Binder residues on a HAD hydrolase-like protein from Mesorhizobium, edit by edit

The surface in question is the edge of a target strand, the loop that follows it, and a greasy patch beside them. The target is a HAD hydrolase-like protein from an unclassified Mesorhizobium, and the sequence shown may be just one domain of it. The binder is a 64-residue minibinder. Every structure and every outcome here is computed by a model that judges the interface; nothing is measured, so real binding remains unknown.

Target sequence: MSRPFRSPKAILFDLDGTLVDSAPDITAAVNELLAGRDLPPLRLEQVKAMIGGGVRKLVERAFAASGAPLLGSALDEANRAMAPIYRRHLTGLTTLMPGVREVLTHFHLSGIAMGVVTNKPQLAAREILLHFGLTEHLGAIVGGDAVTCLNRRPTLCCWRSTSFRSSLVTR
Starting binder sequence: MIKIIELDVSAEDLKSEEKLKKKYKKFLKAVNSKGKPKGAIAFFGDNEEPVEKAFKLFLKMFLQ

Predicted structure:
């Protein structure tokens, strides 16, 4: 009478807040940017609520929360200033979400194809995943600027060969 | 806890690219959700290539 549970053939994960807790690093990056503009720092809890829409949206939300909202070219300038700051704050305070390594290892061994899709820039996402040793489990890592990557260097952004012919055994 | 959005891909879904695109827009919004656990999309299908086609269409739409 009991039927086996269905297993997925593929899973796409978000990165920030799903696989990693990047909020402490992102908060440090935001506060460095704000300090360069003589603005007071934001608390971790404030910045945590701003994560997920990509770096430009993060900058927009941070300046709005600091009482100095930016639009248009001013936001463009702040976003450009954020780029080098953001790259210095990728892994130092970032941790894996609880259980992530075990879950990804299990899915990998079960033949389930996995990838990451995120609004975080491609190279930043790859650097974080490499830091935690997770890239070997992932057939694709797709960042918010991946269109540019695929147009110039498709092998860096393309789906790696992964068989969907693996047996599906649920547990 | 990872919030998982389940995507069942049927033969009917393959007949309507717009229907598949609507499902993918839900995933893209979930990836951009503020203050909530970020999620994943799990792709399911019944012994047919529709899952692979849906996955490739998703990548094409995301990478546009």
């Amino acid at each position: 009478m009991s039927r086996p549970f269905r297993s997925p053939k593929a899973i796409l994960f978000d990165l920030d807040g799903t696989l990693v807790d990047s909020a402490p690093d992102i908060t440090a990056a935001v506060n460095e940017l704000l300090a360069g503009r003589d603005l007071p720092p934001l608390r971790l809890e404030q910045v945590k609520a701003m994560i997920g829409g990509g770096v430009r949206k993060l900058v927009e939300r941070a300046f709005a929360a600091s009482g100095a909202p930016l639009l248009g070219s001013a936001l463009d300038e702040a976003n450009r200033a954020m780029a080098p700051i953001y790259r210095r704050h990728l892994t130092g305070l970032t941790t894996l979400m609880p259980g992530v390594r075990e879950v990804l290892t299990h899915f990998h061994l079960s033949g389930i194809a996995m990838g990451v899709v995120t609004n975080k820039p491609q190279l930043a996402a790859r650097e974080i995943l490499l830091h935690f040793g997770l890239t070997e489990h992932l057939g694709a890592i797709v960042g918010g600027d991946a269109v540019t990557c695929l147009n110039r260097r498709p092998t860096l952004c393309c789906w790696r060969s992964t068989s969907f012919r693996s047996s599906l055994v649920t547990r | 806890m990872i919030k998982i959005i389940e995507l069942d891909v049927s033969a009917e879904d393959l007949k309507s690219e717009e229907k598949l695109k609507k499902k993918y827009k839900k995933f893209l919004k979930a990836v951009n959700s503020k203050g909530k656990p970020k999620g994943a999309i799990a792709f399911f299908g019944d012994n047919e290539e529709p899952v692979e086609k849906a996955f490739k269409l998703f990548l094409k739409m995301f990478l546009q």

On the target, the strand from Lys9 to Phe13 leads into the loop holding Asp14 and Thr18, part of the motif that carries the catalytic aspartate in HAD enzymes. In the starting model, binder strand 2 pairs with this stretch: the backbones of Gly39, Ile41 and Phe43 hydrogen-bond with target Asp14, Leu12 and Lys9/Ala10. Between them, binder Ala40 rests on target Phe13, Ala42 on Pro8, and Phe44 on Arg6, Ser7 and Pro8.

Binder helix 2 covers the greasy patch. Its Phe55, Phe58, Phe62 and Leu63 meet target residues that include Leu12, Val117, Val142, Ala146, Leu150 and Trp159. Elsewhere, binder Asp8 forms a salt bridge with target Arg6, and binder Asn32 hydrogen-bonds to target Asn119.

Each candidate below is one edit to the reference, meaning the best design so far. The starting design is the first reference.

1. The first candidate is Ile41Trp, in the middle of binder strand 2. With Ile41Trp in place, binding is predicted to fall, so the reference is unchanged. Ile41 shares backbone hydrogen bonds with target Leu12. With Trp41 the model no longer settles on a dependable placement, so there are no new contacts to read. My inference is that the much larger side chain is hard to accommodate in this strand.

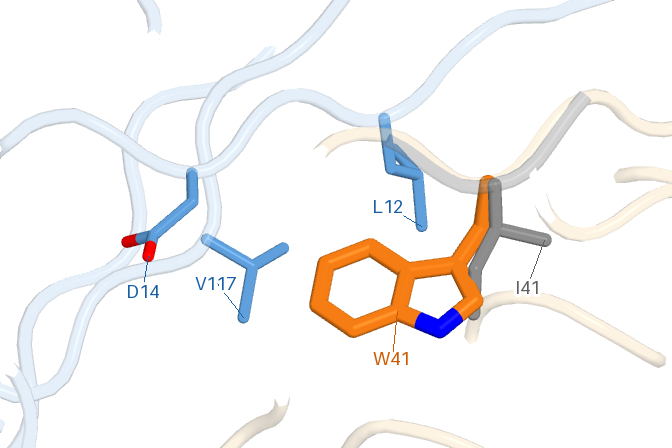
Close-up of Ile41Trp, with the old side chain in gray, the new one in orange, and target residues Leu12, Asp14 and Val117 in blue. Only one of the repeated predictions is pictured each time, with dashes for its possible hydrogen bonds; the description keeps to bonds found in a majority of the models.

2. Next is Ala40Gly, one position earlier in strand 2. Our model suggests that Ala40Gly hinders recognition of the target, and the reference stays put. Ala40 lies against target Phe13. The glycine version has no placement the model trusts. Glycine has no side chain to offer Phe13, which may be part of the reason.

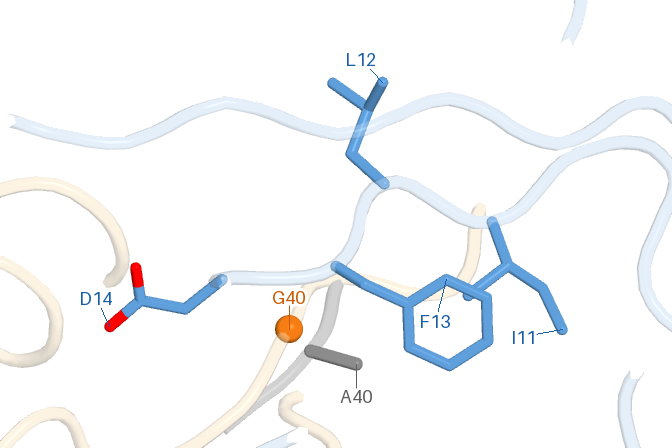
Close-up of Ala40Gly, with target residues Ile11, Leu12, Phe13 and Asp14 drawn.

3. This candidate is Leu63Arg, near the end of helix 2. All told, the Leu63Arg variant is predicted to bind the target no differently, and the edit is not kept. Leu63 sits on target Val142, Ala146 and Leu150; Arg63 instead touches Val147 and Leu150, while binder Leu59 picks up Val142. Arginine's long side chain has a nonpolar stretch, which may let it stand in for leucine here.

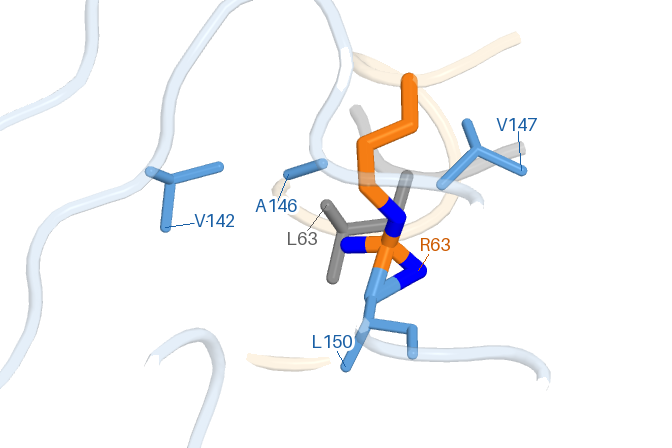
Close-up of Leu63Arg, with target residues Val142, Ala146, Val147 and Leu150 drawn.

4. Here the edit is Phe62Trp, also in helix 2. With Phe62Trp in place, predicted binding stays level, so the reference does not change. Phe62 covers target Val117, Thr118 and Val142, whereas Trp62 keeps only Val117. The binder shifts in the model, and its Leu59 now reaches target Leu12. That new contact may offset the lost ones, since both side chains at 62 are large and aromatic.

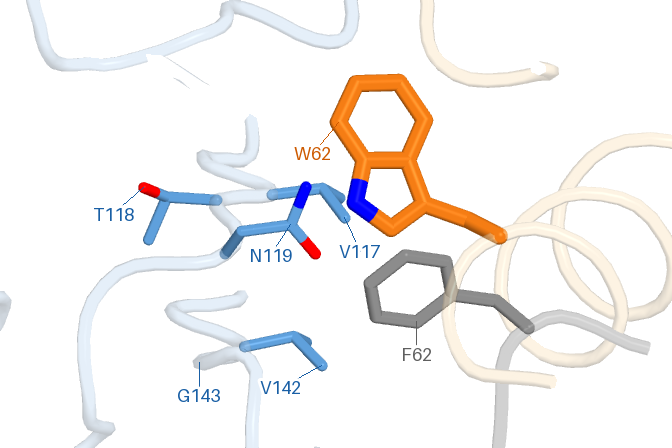
Close-up of Phe62Trp, with target residues Val117, Thr118, Asn119, Val142 and Gly143 drawn.

5. The candidate is Phe55Ala, in helix 2. Our model suggests that Phe55Ala does not affect recognition of the target, and Phe55 stays in the reference. Phe55 packs against target Leu12 and Trp159. Ala55 only grazes Ala10 and Leu12, the pose moves, and binder Leu59 makes contact with Leu12. A small side chain gives up the reach to Trp159, and Leu59 may make up for some of that.

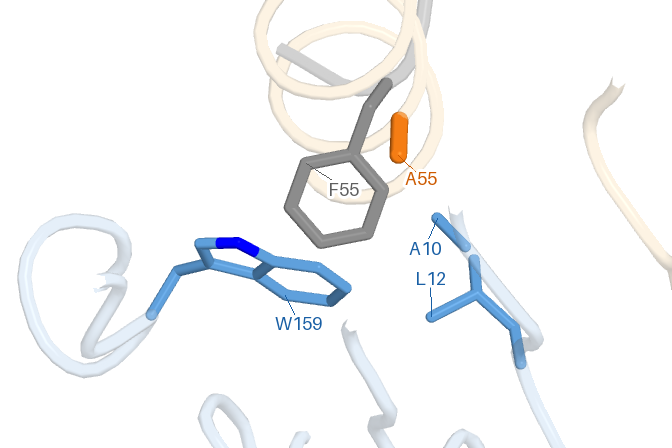
Close-up of Phe55Ala, with target residues Ala10, Leu12 and Trp159 drawn.

6. Now Phe44Asp, at the end of strand 2. All told, the Phe44Asp variant is predicted to bind the target more weakly, and the reference is retained. Phe44 spreads over target Arg6, Ser7 and Pro8. With Asp44 the model cannot place the binder reliably. Aspartate could in principle attract Arg6, but it is small and charged, and probably a poor substitute for the aromatic surface.

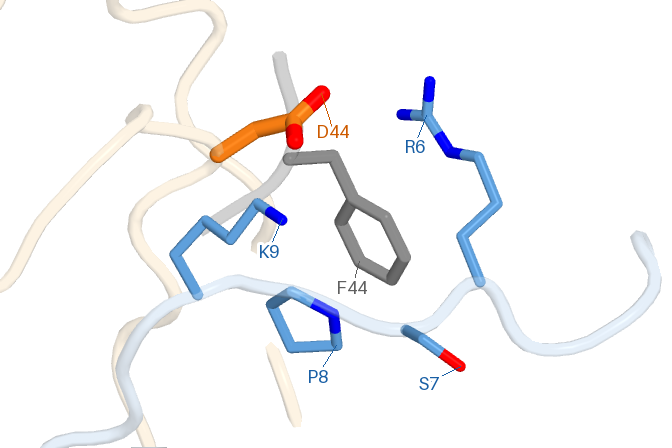
Close-up of Phe44Asp, with target residues Arg6, Ser7, Pro8 and Lys9 drawn.

7. The edit is Asp8Tyr, in binder strand 1. With Asp8Tyr in place, predicted binding stays level, so Asp8 remains. Asp8 has a salt bridge with target Arg6, and Tyr8 finds no lasting partner. Meanwhile binder Phe55 gains target Ala10, and Leu59 gains Leu12. Tyrosine has no negative charge to pair with Arg6, so either that salt bridge counts for little here or the greasy contacts compensate.

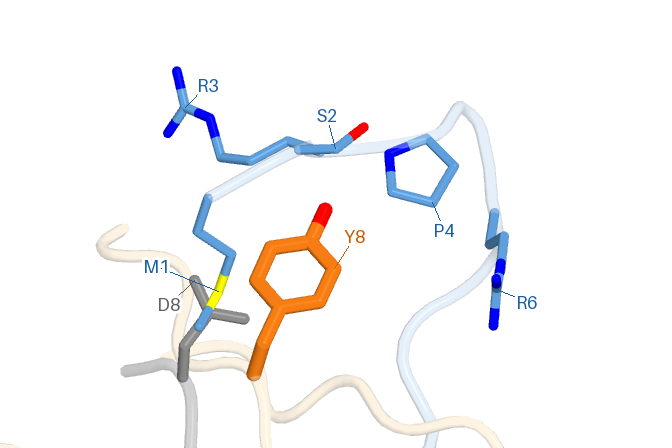
Close-up of Asp8Tyr, with target residues Met1, Ser2, Arg3, Pro4 and Arg6 drawn.

8. This candidate is Glu52Trp, early in helix 2. Our model suggests that Glu52Trp does not affect recognition of the target, and the edit is left out. Glu52 touches target Phe164; Trp52 trades that for Ala113 and Arg171. The large aromatic finds neighbors, but the contacts do not show why the exchange comes out even.

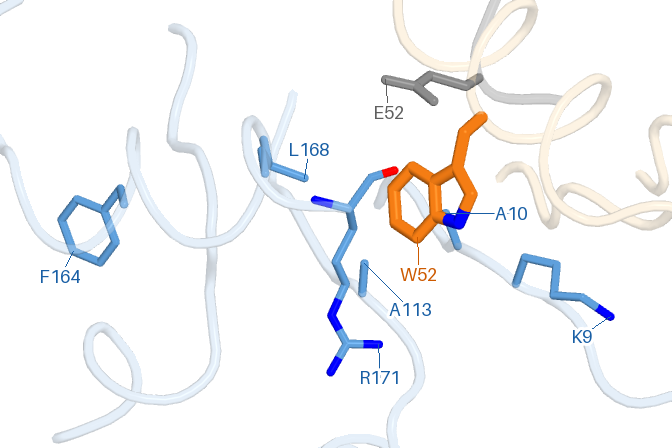
Close-up of Glu52Trp, with target residues including Lys9, Ala113, Phe164 and Arg171 drawn.

9. Gln64Glu changes the last residue of the binder. All told, the Gln64Glu variant is predicted to bind the target no differently, and the reference holds. Neither Gln64 nor Glu64 keeps a stable contact with the target. A new negative charge with no partner probably has little to act on.

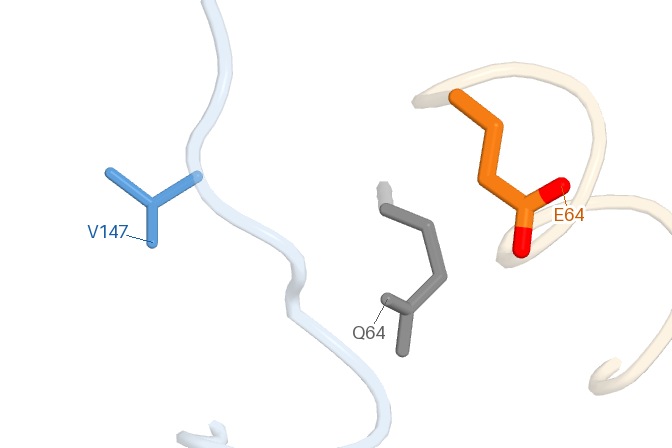
Close-up of Gln64Glu, with target residue Val147 drawn.

10. The candidate returns to helix 2 with Phe55Val. With Phe55Val in place, binding is predicted to rise, and Val55 joins the reference. Val55 still packs against target Leu12 and Trp159, as Phe55 does, and binder Leu59 now reaches Leu12 as well. Ala55 also comes with that Leu59 contact but loses Trp159, so a medium-sized greasy side chain may suit this spot best.

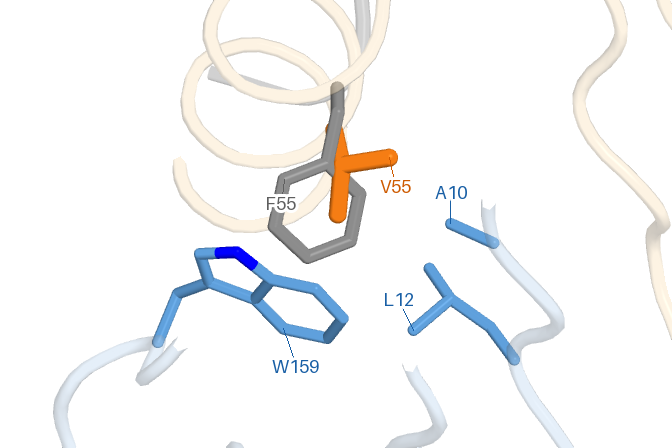
Close-up of Phe55Val, with target residues Ala10, Leu12 and Trp159 drawn.

11. On the Val55 reference, the edit is Gly39Met, at the start of strand 2. Our model suggests that Gly39Met greatly enhances recognition of the target, and Met39 is carried forward with Val55. The backbone hydrogen bonds of residue 39 to target Asp14 and Thr18 are the same before and after. What changes is the pose: binder Phe27 now meets target Val117, and Val31 meets Asp14 and pairs backbone to backbone with Gly53. No target contact is seen for the methionine side chain itself, so its role in the gain is unexplained.

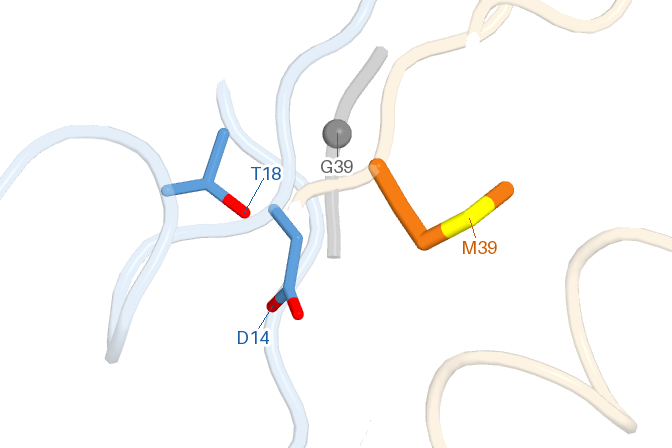
Close-up of Gly39Met, with target residues Asp14 and Thr18 drawn.

12. Against the reference with Val55 and Met39, the candidate is Phe43Leu, in strand 2. All told, the Phe43Leu variant is predicted to bind the target far more weakly, so Phe43 stays. Phe43 packs on target Ala10 and Leu12 while its backbone bonds with Lys9 and Ala10. With Leu43 the model loses any trustworthy placement. Leucine is greasy too, so the larger, aromatic ring seems to be what matters.

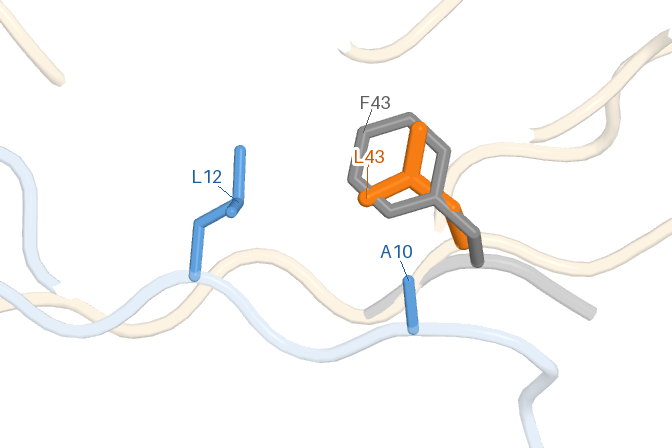
Close-up of Phe43Leu, with target residues Ala10 and Leu12 drawn.

13. Lys38Ile alters the loop just before strand 2. With Lys38Ile in place, binding is predicted to fall a long way, and the reference keeps Lys38. In the reference, Lys38 lies along target Thr18 and Met97. Ile38 holds neither, and helix 1 suffers too: Phe27 leaves Val117, and Val31 loses its backbone hydrogen bonds to Gly53 and Asn119. Isoleucine is shorter and uncharged, so it may simply not reach.

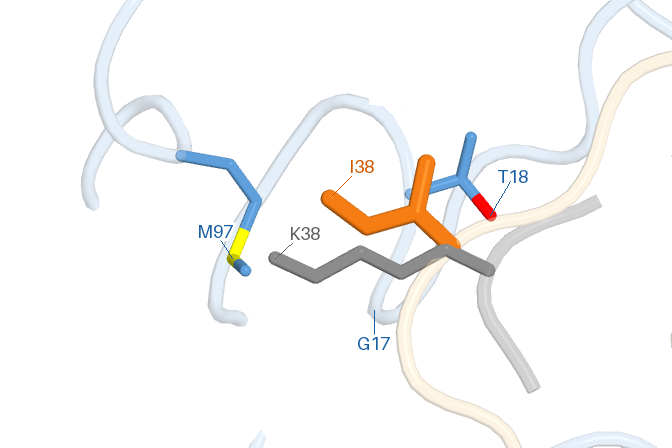
Close-up of Lys38Ile, with target residues Gly17, Thr18 and Met97 drawn.

14. The edit is Leu59Thr, in helix 2. Our model suggests that Leu59Thr severely hinders recognition of the target, so Leu59 remains. Leu59 packs on target Leu12 and Trp159; Thr59 touches Val117 and Val142 instead. Binder Ile2 swaps Thr18 for Phe13, Leu63 gains Val147, and Val31 loses its backbone bonds to Gly53 and Asn119. Threonine is smaller and more polar, probably a weaker match for this greasy patch.

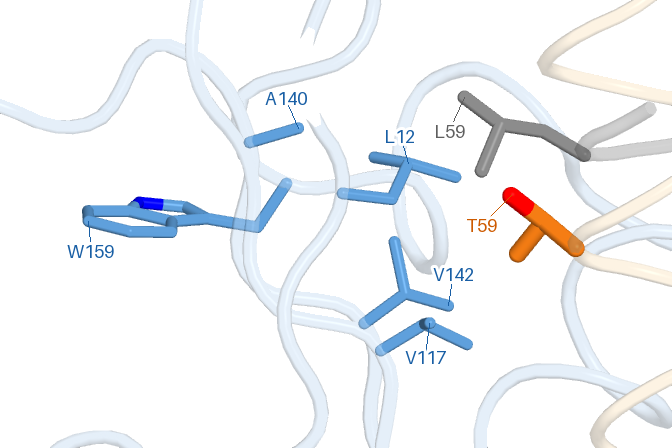
Close-up of Leu59Thr, with target residues Leu12, Val117, Ala140, Val142 and Trp159 drawn.

15. Ala40Val revisits strand 2. All told, the Ala40Val variant is predicted to bind the target far more weakly, and Ala40 stays. Val40 still rests on target Phe13, as Ala40 does. Binder Lys38 gains Gly17 and Leu63 gains Val147, but Phe27 loses Val117, and Val31 loses Asp14 and Gly53. The extra bulk may push helix 1 away; with glycine also predicted weaker, alanine's size looks right.

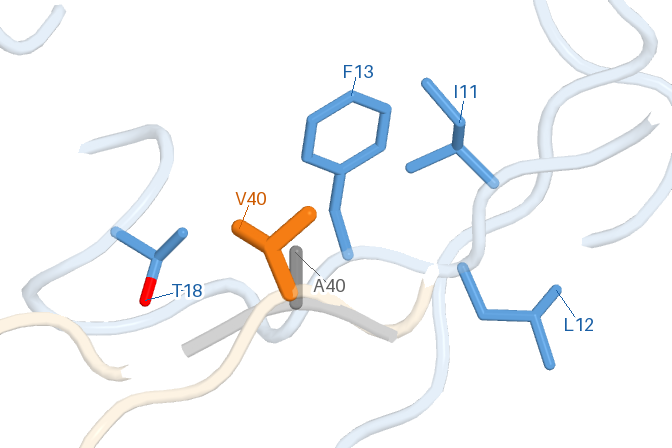
Close-up of Ala40Val, with target residues Ile11, Leu12, Phe13 and Thr18 drawn.

16. Val51Asp sits at the start of helix 2. With Val51Asp in place, binding is predicted to fall sharply, so the reference is not altered. Val51 packs against target Lys9, while Asp51 has no stable contact, despite the opposite charge. The pose shifts: Ile2, Lys38 and Leu59 gain Phe13, Gly17 and Val117, but Phe27 loses Val117, and Val31 loses Asp14 and Gly53. A charged side chain seems a poor replacement for valine's nonpolar surface.

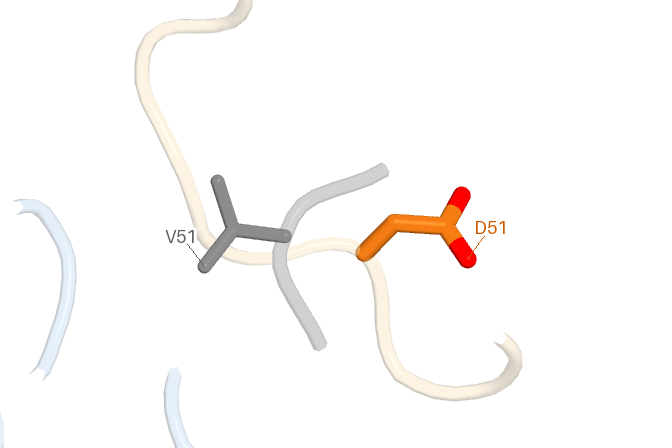
Close-up of Val51Asp, with the old binder laid onto the new pose and no target residue near enough to be drawn.

17. The candidate is Ile41Val, back in the middle of strand 2. Our model suggests that Ile41Val strongly hinders recognition of the target, and Ile41 is kept. The backbone hydrogen bonds with target Leu12 survive, but the side-chain packing on Leu12 does not; binder Leu63 gains Val147. Valine is slightly smaller than isoleucine, which may explain the lost packing, though so large a drop from so small a trim is surprising.

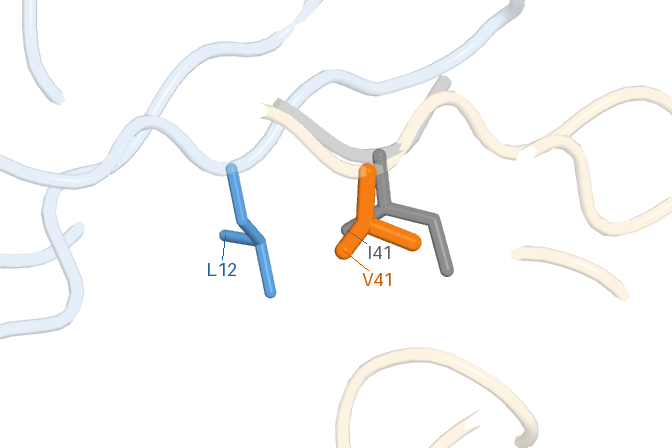
Close-up of Ile41Val, with target residue Leu12 drawn.

18. Val31Ala is an edit in helix 1. All told, the Val31Ala variant is predicted to bind the target more weakly, and Val31 remains. Val31 packs on target Asp14, and its backbone hydrogen-bonds with Gly53 and Asn119. Ala31 scarcely meets Asp14, and those backbone bonds are gone. The smaller side chain may not hold the helix as close.

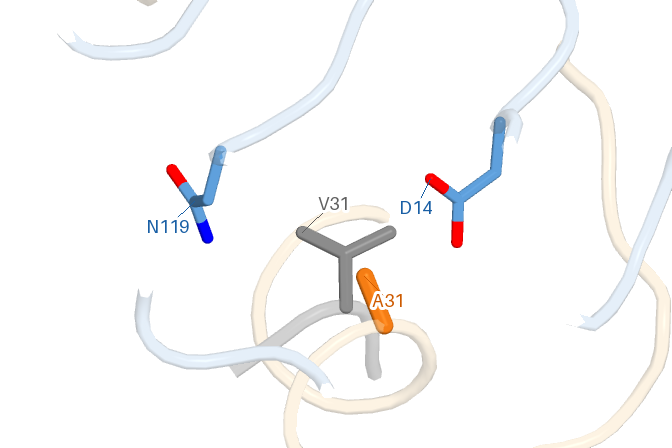
Close-up of Val31Ala, with target residues Asp14 and Asn119 drawn.

19. The edit is Glu6Asp, in strand 1. With Glu6Asp in place, binding is predicted to fall, and the reference keeps Glu6. Glu6 forms salt bridges with target Arg3 and Arg6; Asp6 has no lasting contact. Asp8 also loses Arg6, Ile2 loses Thr18, and Val31 loses Gly53, while Lys36 gains Asp16 and Ile51. Aspartate carries the same charge on a shorter side chain, so reach is the likely problem.

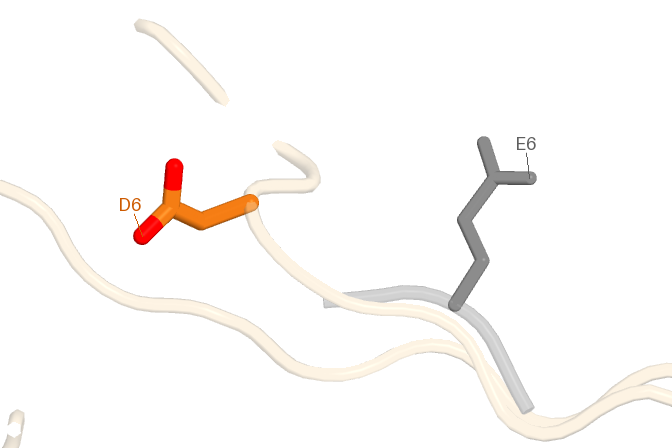
Close-up of Glu6Asp, with the old binder laid onto the new pose and no target residue near enough to be drawn.

The best design overall is therefore the starting binder with Phe55Val and Gly39Met, predicted to bind far more strongly than the start.

Final binder sequence: MIKIIELDVSAEDLKSEEKLKKKYKKFLKAVNSKGKPKMAIAFFGDNEEPVEKAVKLFLKMFLQ

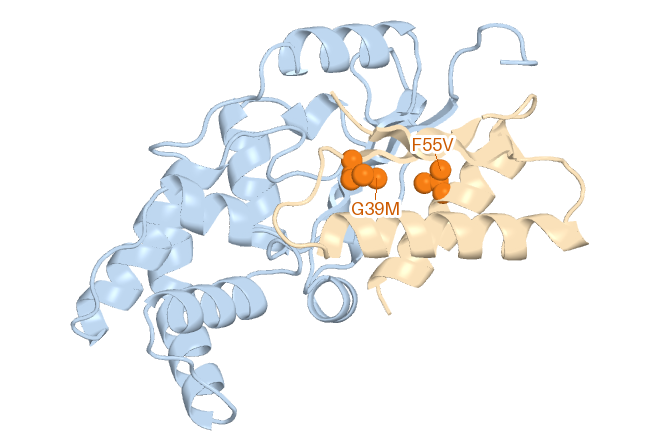
The whole final complex, with the target in pale blue, the binder in pale orange, and the side chains that differ from the start as orange spheres.

So what does this target want from a binder? The predictions favor a strand that pairs with target residues 9 to 14 and has closely matched side chains. Position 41 favors isoleucine, with both tryptophan and valine predicted weaker. Position 40 favors alanine over glycine or valine. Phenylalanine is preferred at 43 and 44, over leucine and aspartate respectively. Met39 brings the largest predicted gain, but its contacts do not say why, and no other replacement for Gly39 is tested.

Over the greasy patch, the predictions favor Leu59 over threonine, Val51 over aspartate, and valine at 55 over phenylalanine or alanine. In helix 1, Val31 is preferred to alanine. For charge, a long acid at 6 suits target Arg3 and Arg6, and Lys38 is better than isoleucine beside Thr18 and Met97. In the final model, Lys36 also forms a salt bridge with target Asp14, though no edit tests it.

Positions 8, 52, 62, 63 and 64 tolerate the single changes tried, but only in the starting design, so they may be less forgiving now. What the predictions warn against is altering the size of strand residues 40 and 41, putting aspartate at 44 or 51, and shortening side chains that reach for a partner at 6 or 31.